User: A tryptophan sits on a helix of my target, a carrier domain-containing protein from Micromonosporaceae, with leucines and acidic residues nearby. What suits this site?

Target: MERAELRRRVATLIAQATDGAVPANAALAGAEPLHDLGLDSLGWLRLIDAVEAAHEVDLDLGGTDLRRITVEHIVDMLANPPQP

Starting minibinder: PSVRELEEKIERLLRRADEKAGIVIGQFAEAGELSPEMLRKVLEAREKIRPRIPRDATEEFLRAQ

The two are predicted to dock like this:
């Protein structure tokens, strides 16, 4: 799967997790942290669940500052998933 | 797989799921961005997230104890 398509899919999941409060095009447009775009605690929990279910992965958030996470960071985690 | 191996796998999956919810809750609370209303919503959403461990397998394992 191409990185651009993966990015678009992640942006769609973000929009779904926030019920459109963070639109897909806003997520795609920037290197801006998702927190600064309005992703709150509820949105984060829903996003993590949606990404893990859709891509069958276990996101490793240990040591991660959620306030700095961008769409690119999530795409990187999906492109290079942690080994079991 | 042995009963012990299945038990260890179930415990690991539960711990990882709770760990992620804990990270989200902890970071937003520490930043002063987690109101009691939002915490309630997060905990409700946590309970509705699809379990990664089948309930029947967990109950069968516990009964085998």
């Amino acid at each position: 799967m191409e990185r651009a398509e993966l990015r678009r899919r992640v942006a769609t999941l973000i929009a779904q997790a926030t019920d459109g409060a963070v639109p897909a095009n806003a997520a795609l447009a920037g290197a801006e942290p998702l927190h600064d775009l309005g992703l709150d605690s509820l949105g984060w929990l829903r996003l993590i669940d949606a990404v893990e279910a859709a891509h069958e992965v276990d996101l490793d958030l240990g040591g991660t500052d959620l306030r700095r996470i961008t769409v690119e960071h999530i795409v990187d985690m999906l492109a290079n998933p942690p080994q079991p | 797989p042995s009963v012990r191996e299945l038990e260890e796998k179930i415990e690991r999956l539960l711990r990882r799921a709770d760990e992620k919810a804990g990270i989200v809750i902890g970071q937003f609370a520490e930043a002063g961005e987690l109101s009691p209303e939002m915490l309630r919503k997060v905990l409700e959403a946590r309970e509705k997230i699809r379990p990664r461990i089948p309930r029947d397998a967990t109950e069968e394992f516990l009964r085998a104890q």

Model: All structures and binding changes here come from computation, with no laboratory measurement. That tryptophan is the target's W44, and the binder's first helix lies against it through V24 and F28. The same helix presents R16 and K20 to the acidic target residue D58, while the second helix meets the target's L42, L45 and D49.

User: M38, in the binder's second helix, only grazes target D40, S41 and L42. What does M38F do?

Model: It is predicted to be severely damaging, and no reliable complex emerges. A rigid ring may not fit where flexible methionine does. The starting design remains the current lead.

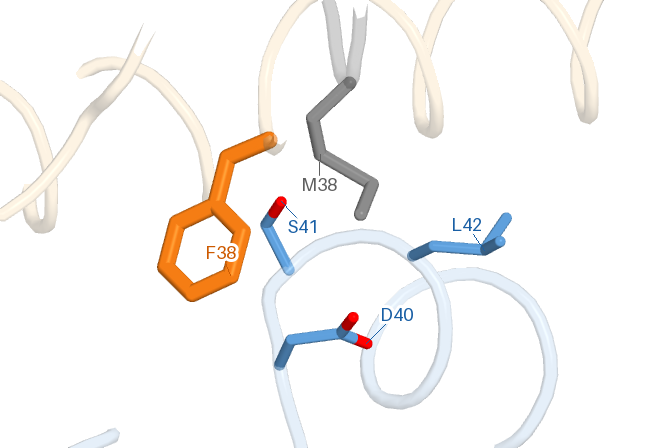
M38F beside target D40, S41 and L42, with the old side chain gray, the new one orange and target residues blue. In every panel, a dashed line is a polar contact in that particular model; only those that persist from model to model count as bonds in the text.

User: And F28H/I49R? F28 rests against target H35, D40, S41 and W44, and I49 against target L45 and D49.

Model: The pair scores far below the current lead, with no dependable binding mode. Both mutations make a hydrophobic contact polar, which could be costly, but their effects cannot be separated.

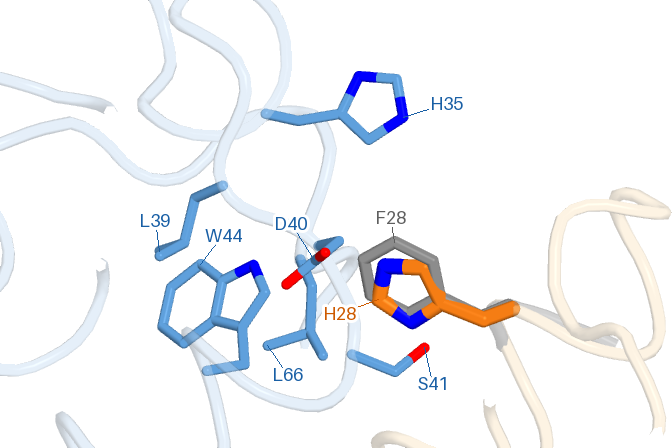
F28H with target H35, D40, S41 and W44.

User: A31 brushes target R67, and the binder's loop residue E33 hydrogen-bonds to target H35. What about A31L/E33Q?

Model: This variant is predicted to be neutral and is not carried forward. Leucine packs against R67 and glutamine keeps the bond to H35, suggesting that this bond does not require a negative charge.

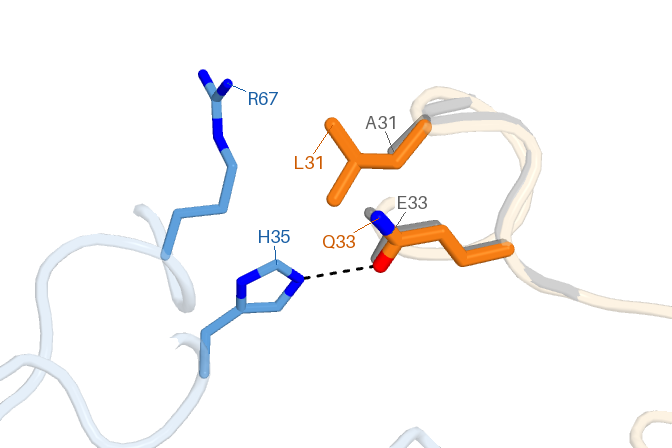
A31L and E33Q with target R67 and H35.

User: E33F/V42S changes that H35 partner along with V42, which sits against target S41 and L42. How does it fare?

Model: The calculation disfavors it and finds no trustworthy pose. Phenylalanine cannot make the side-chain hydrogen bond, and serine offers less nonpolar surface than valine. Either could be responsible.

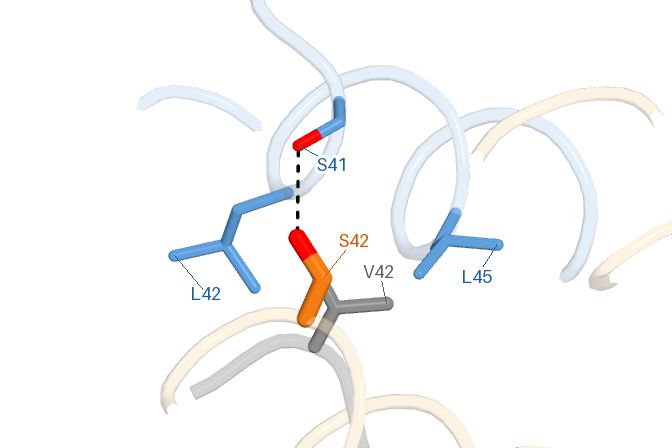
V42S near target S41, L42 and L45.

User: L14, in the binder's first helix, has no steady contact with the target. What happens with L14Q?

Model: It is predicted to be advantageous, and the variant becomes the current lead. Glutamine makes no steady contact either, though binder R16 gains a hydrogen bond to the backbone of target L59. Any benefit is presumably indirect, perhaps through how the helix sits.

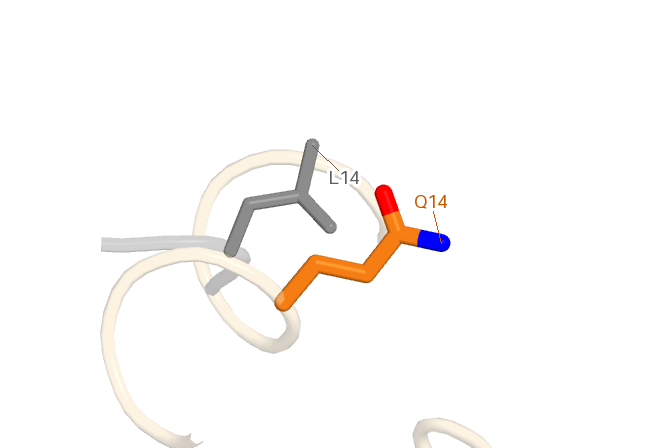
L14Q, with no target residue close enough to draw.

User: Q27 hydrogen-bonds to the backbone of target T64 and L66 and leans on L66. How does Q27R compare?

Model: It scores below the current lead. Arginine keeps the T64 bond and the packing but loses the L66 bond. Binder R16 also loses its L59 bond, and K20 and V24 lose packing on target L61 and L66. Glutamine's amide both donates and accepts hydrogen bonds, which probably suits this loop backbone better than arginine's donor-only tip.

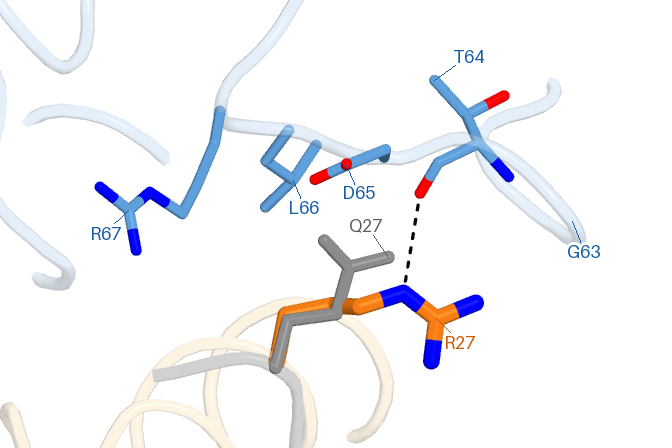
Q27R beside target T64 and L66.

User: K20 forms salt bridges with target E52 and D58, bonds to the L59 backbone and packs against E52 and L61. I49 touches target L45 and D49. What about K20Y/I49H?

Model: That is computed to be strongly unfavorable. Tyrosine lies against target L45, I48, D49 and E52 and hydrogen-bonds to D49, while histidine makes no steady contact. Binder R16 picks up a salt bridge to E52. The new contacts seem not to repay those lost, though neither mutation can be blamed alone.

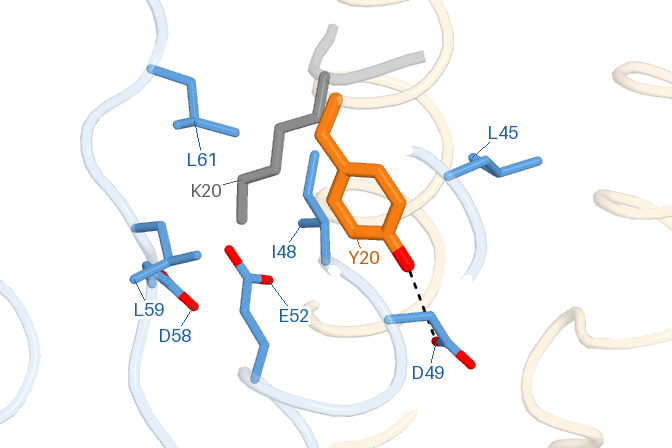
K20Y among target L45, I48, D49, E52 and D58.

User: V24 nestles against target S41, W44 and L66, and E33 bonds to target H35. What is expected of V24F/E33D?

Model: The pair is predicted to be deleterious. Phenylalanine reaches target W44, L45, I48, L61 and L66, and its backbone bonds to S41, but the shorter aspartate hardly reaches H35, and binder K20 loses its packing on L61. The lost H35 bond or the ring's bulk may outweigh the broader contact.

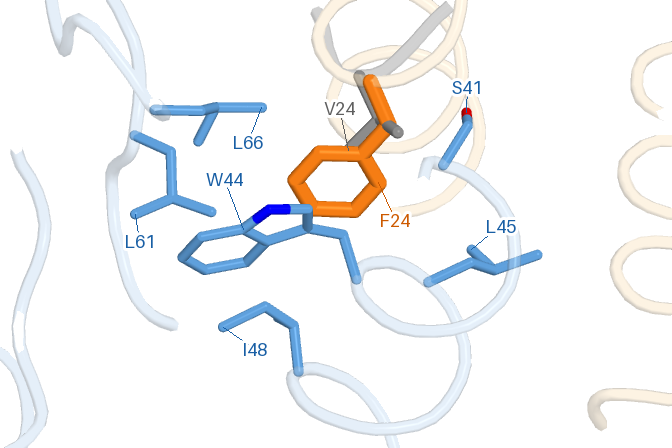
V24F with target W44, L45, I48, L61 and L66.

User: What does K20M do on its own, given lysine's links to target E52, D58, L59 and L61?

Model: It is predicted to be tolerated, without displacing the current lead. Methionine packs against target I48 and D49, while binder R16 adds a salt bridge to E52 and packs on D58. Arginine may be covering for the missing charge, so lysine looks replaceable in this background.

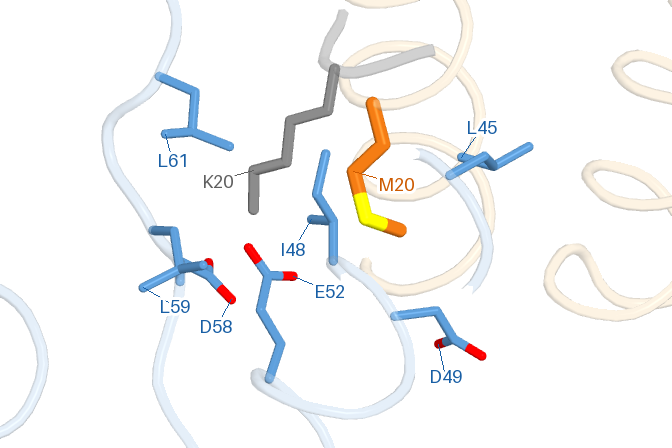
K20M with target I48, D49, E52 and D58.

User: A45, in the binder's second helix, lightly touches target L42 and L45. And A45G?

Model: The calculation strongly disfavors it. Glycine only skims L42. Binder I49 loses its packing on target L45, which binder A21 and V24 now touch, and R16 loses its L59 bond. Glycine tends to destabilize helices, so a looser second helix may be the cause.

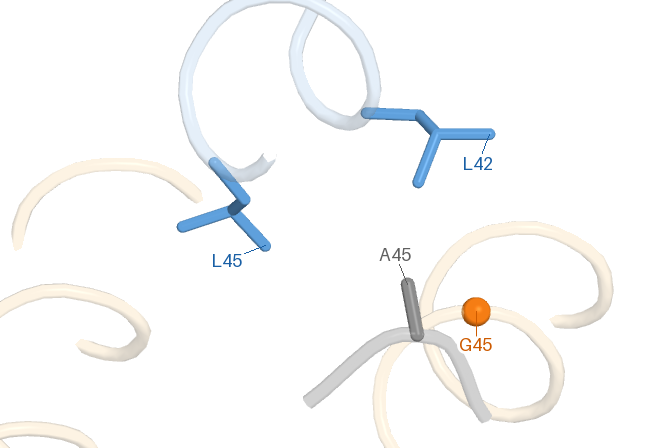
A45G near target L42 and L45.

User: Neither A17 in the binder's first helix nor L62 in its third contacts the target steadily. What comes of A17L/L62E?

Model: This variant is predicted to be highly beneficial and becomes the current lead, keeping L14Q. The new leucine just reaches target L45, and the glutamate makes no steady contact. Binder R16 adds a salt bridge to target E52, packs on D58 and moves its backbone hydrogen bond from L59 to V57. The helix may sit better against the acidic patch, but neither mutation can take the credit alone.

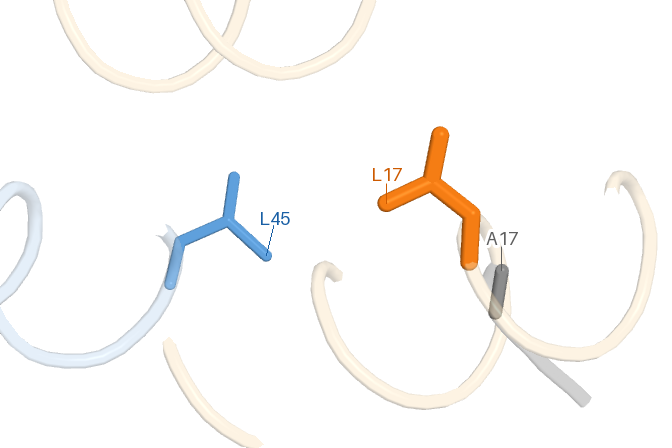
A17L beside target L45.

User: K20 now packs against target I48, L59 and L61, with its salt bridges and backbone bond intact. V24 still meets target S41, W44 and L66. What about K20W/V24H?

Model: It scores far below the current lead, and the binder has no convincing placement. Tryptophan may be too bulky for lysine's place, or histidine too polar for the patch around W44.

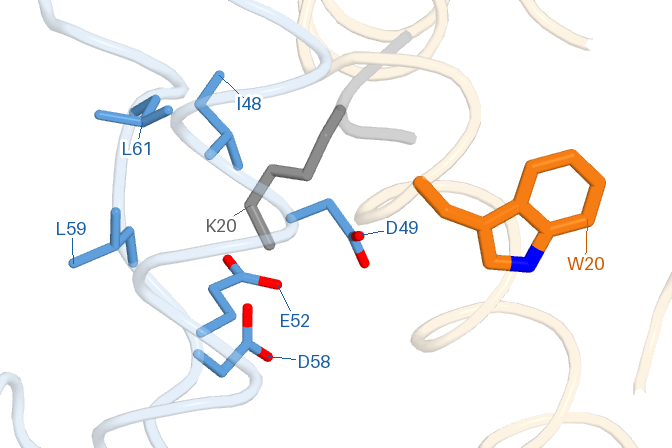
K20W, laid onto the earlier design's pose, with target I48, E52, D58 and L61.

User: K41, in the binder's second helix, makes only glancing contact with target L42. How does K41W fare?

Model: It is computed to be very unfavorable. Tryptophan packs against target L42, L45, R46 and D49, but binder V42 loses S41 and L42, and binder A31 loses R67. Binder E19 also comes close to the like-charged target D58. The large ring seems to gain its contacts by shifting the binder.

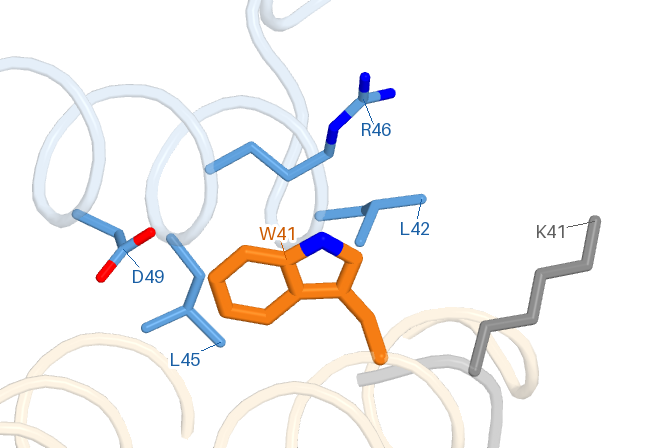
K41W with target L42, L45, R46 and D49, the old binder laid onto the new pose.

User: L34, in the binder's loop, grazes target S41, and V42 packs against S41 and L42. What does L34F/V42R give?

Model: Severe damage is predicted, with no reliable pose. Both side chains grow near S41, so crowding is plausible, as is a poor match between arginine's charge and target L42.

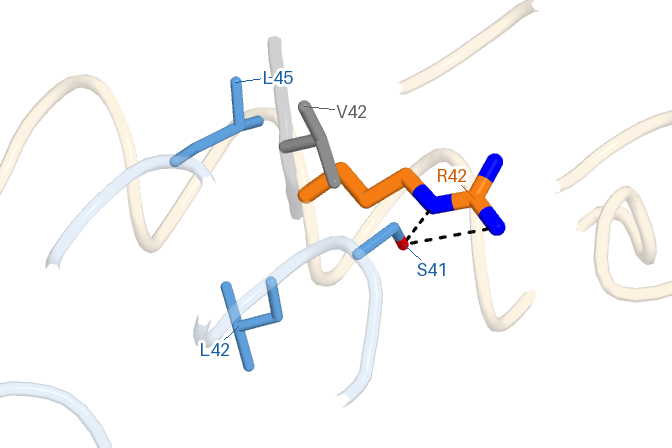
V42R near target S41, L42 and L45.

User: R16 pairs with target E52 and D58 and bonds to the V57 backbone, while A21 rests on target L45. What about R16V/A21S?

Model: The pair is heavily disfavored by the calculation. Valine makes no steady contact, and serine scarcely touches L45. Losing arginine's reach and charge is the likelier cause, although the weakened hydrophobic contact may contribute.

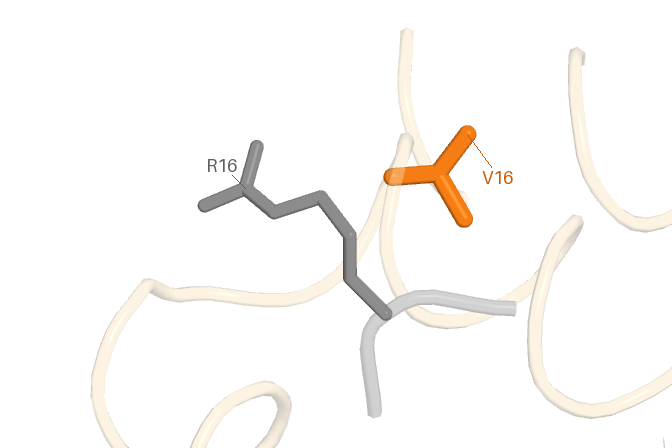
R16V, with the old binder laid onto the new pose and no target residue close enough to draw.

User: E33 still bonds to target H35, and I49 now packs only on target D49. How does E33S/I49Y do?

Model: It is predicted to be strongly deleterious. Tyrosine hydrogen-bonds to target R46 and lies against R46 and D49, but serine has no steady contact. Like aspartate, it may be too short for H35, though tyrosine could also be at fault.

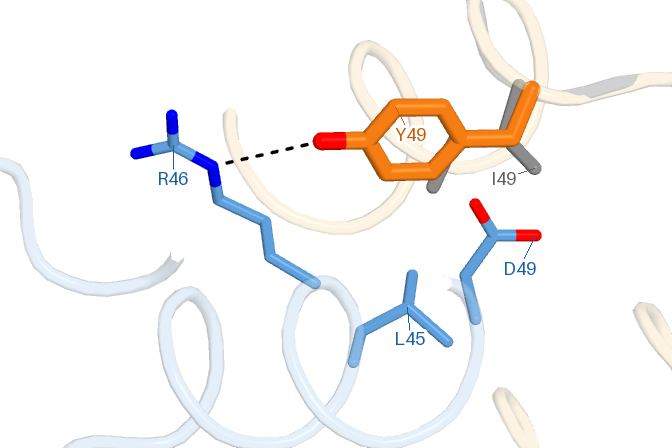
I49Y with target L45, R46 and D49.

User: K20N/V42A alters the lysine that bridges target E52 and D58 and the valine against target S41 and L42. What happens?

Model: It scores well below the current lead, by a large margin, and yields no credible complex. Asparagine lacks lysine's charge and methionine's nonpolar length, while alanine offers L42 less surface. Both changes could matter.

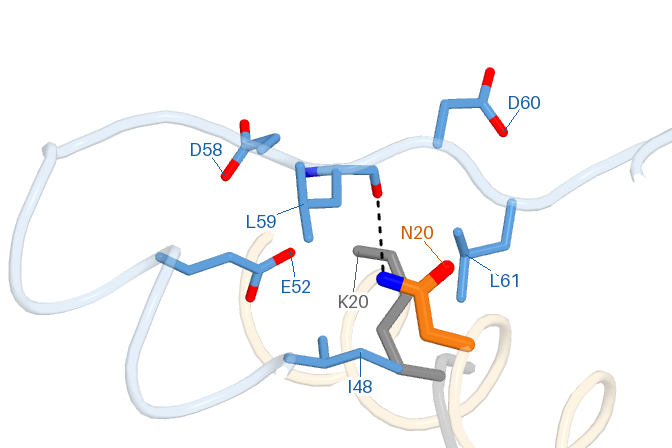
K20N among target I48, E52, D58, L59 and L61.

User: And F28N/K41I? F28 covers target H35, D40, S41 and W44, whereas K41 just brushes target L42.

Model: The variant is predicted to be very damaging, and its placement is uncertain. Losing the aromatic ring against W44 is a likely reason, consistent with F28H, but each came with a second mutation.

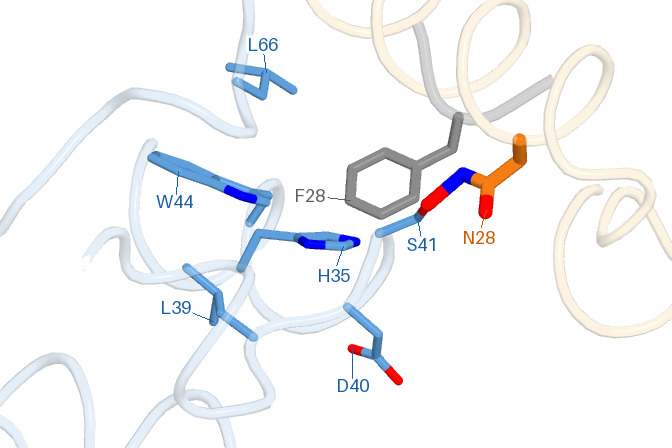
F28N with target H35, D40, S41 and W44.

User: What about K20M/E33K, changing the lysine at target E52 and D58 and the glutamate at target H35?

Model: It is computed to be highly unfavorable, with no dependable pose. K20M alone is neutral in the earlier background, which casts suspicion on the charge reversal beside H35. However, the current lead differs and may rely more on K20.

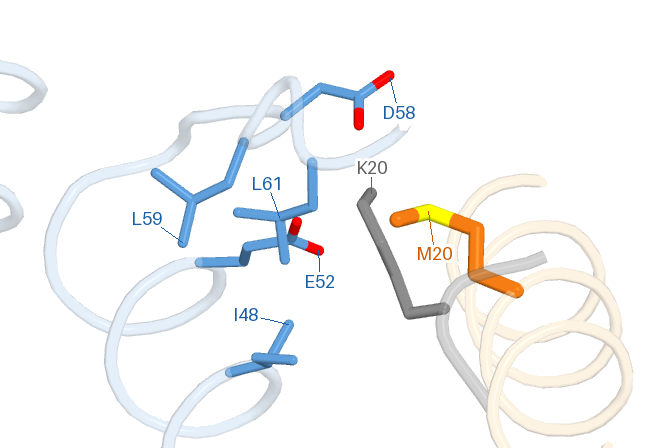
K20M, laid onto the earlier design's pose, with target I48, E52, D58 and L61.

User: Which design comes out best overall?

Model: The one carrying L14Q/A17L/L62E, which scores far above the start and has a confidently predicted interface.

Final design: PSVRELEEKIERLQRRLDEKAGIVIGQFAEAGELSPEMLRKVLEAREKIRPRIPRDATEEFERAQ

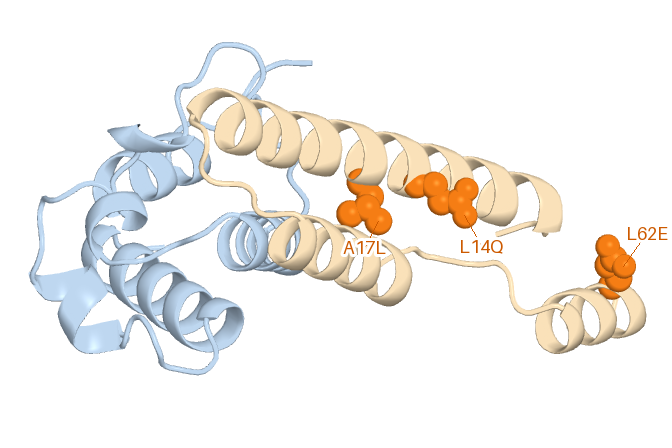
The final complex, with the target pale blue, the binder pale orange and side chains that differ from the start as orange spheres.

User: So what does this target want from a binder?

Model: The predictions favor keeping the first helix's contact face. That means aromatic F28 and compact, nonpolar V24 against target W44, with I23 on target L61 and A21 on target L45. Long, positive R16 and K20 suit target E52 and D58, although methionine can stand in for K20 in one background. Q27 supplies an amide for the target's loop backbone, and position 33 seems to need glutamate or glutamine to reach target H35. In the second helix, the favored residues are modest and nonpolar: V42 by target L42, A45 beside it and I49 by target D49. Many of these preferences rest on paired mutations and remain tentative.

The predicted gains come from positions with little or no direct contact, and are kept together as Q14, L17 and E62. The calculations argue against large rings at binder positions 38 and 41, glycine at 45, arginine at 27 and, less certainly, polar replacements at 24, 28 and 42.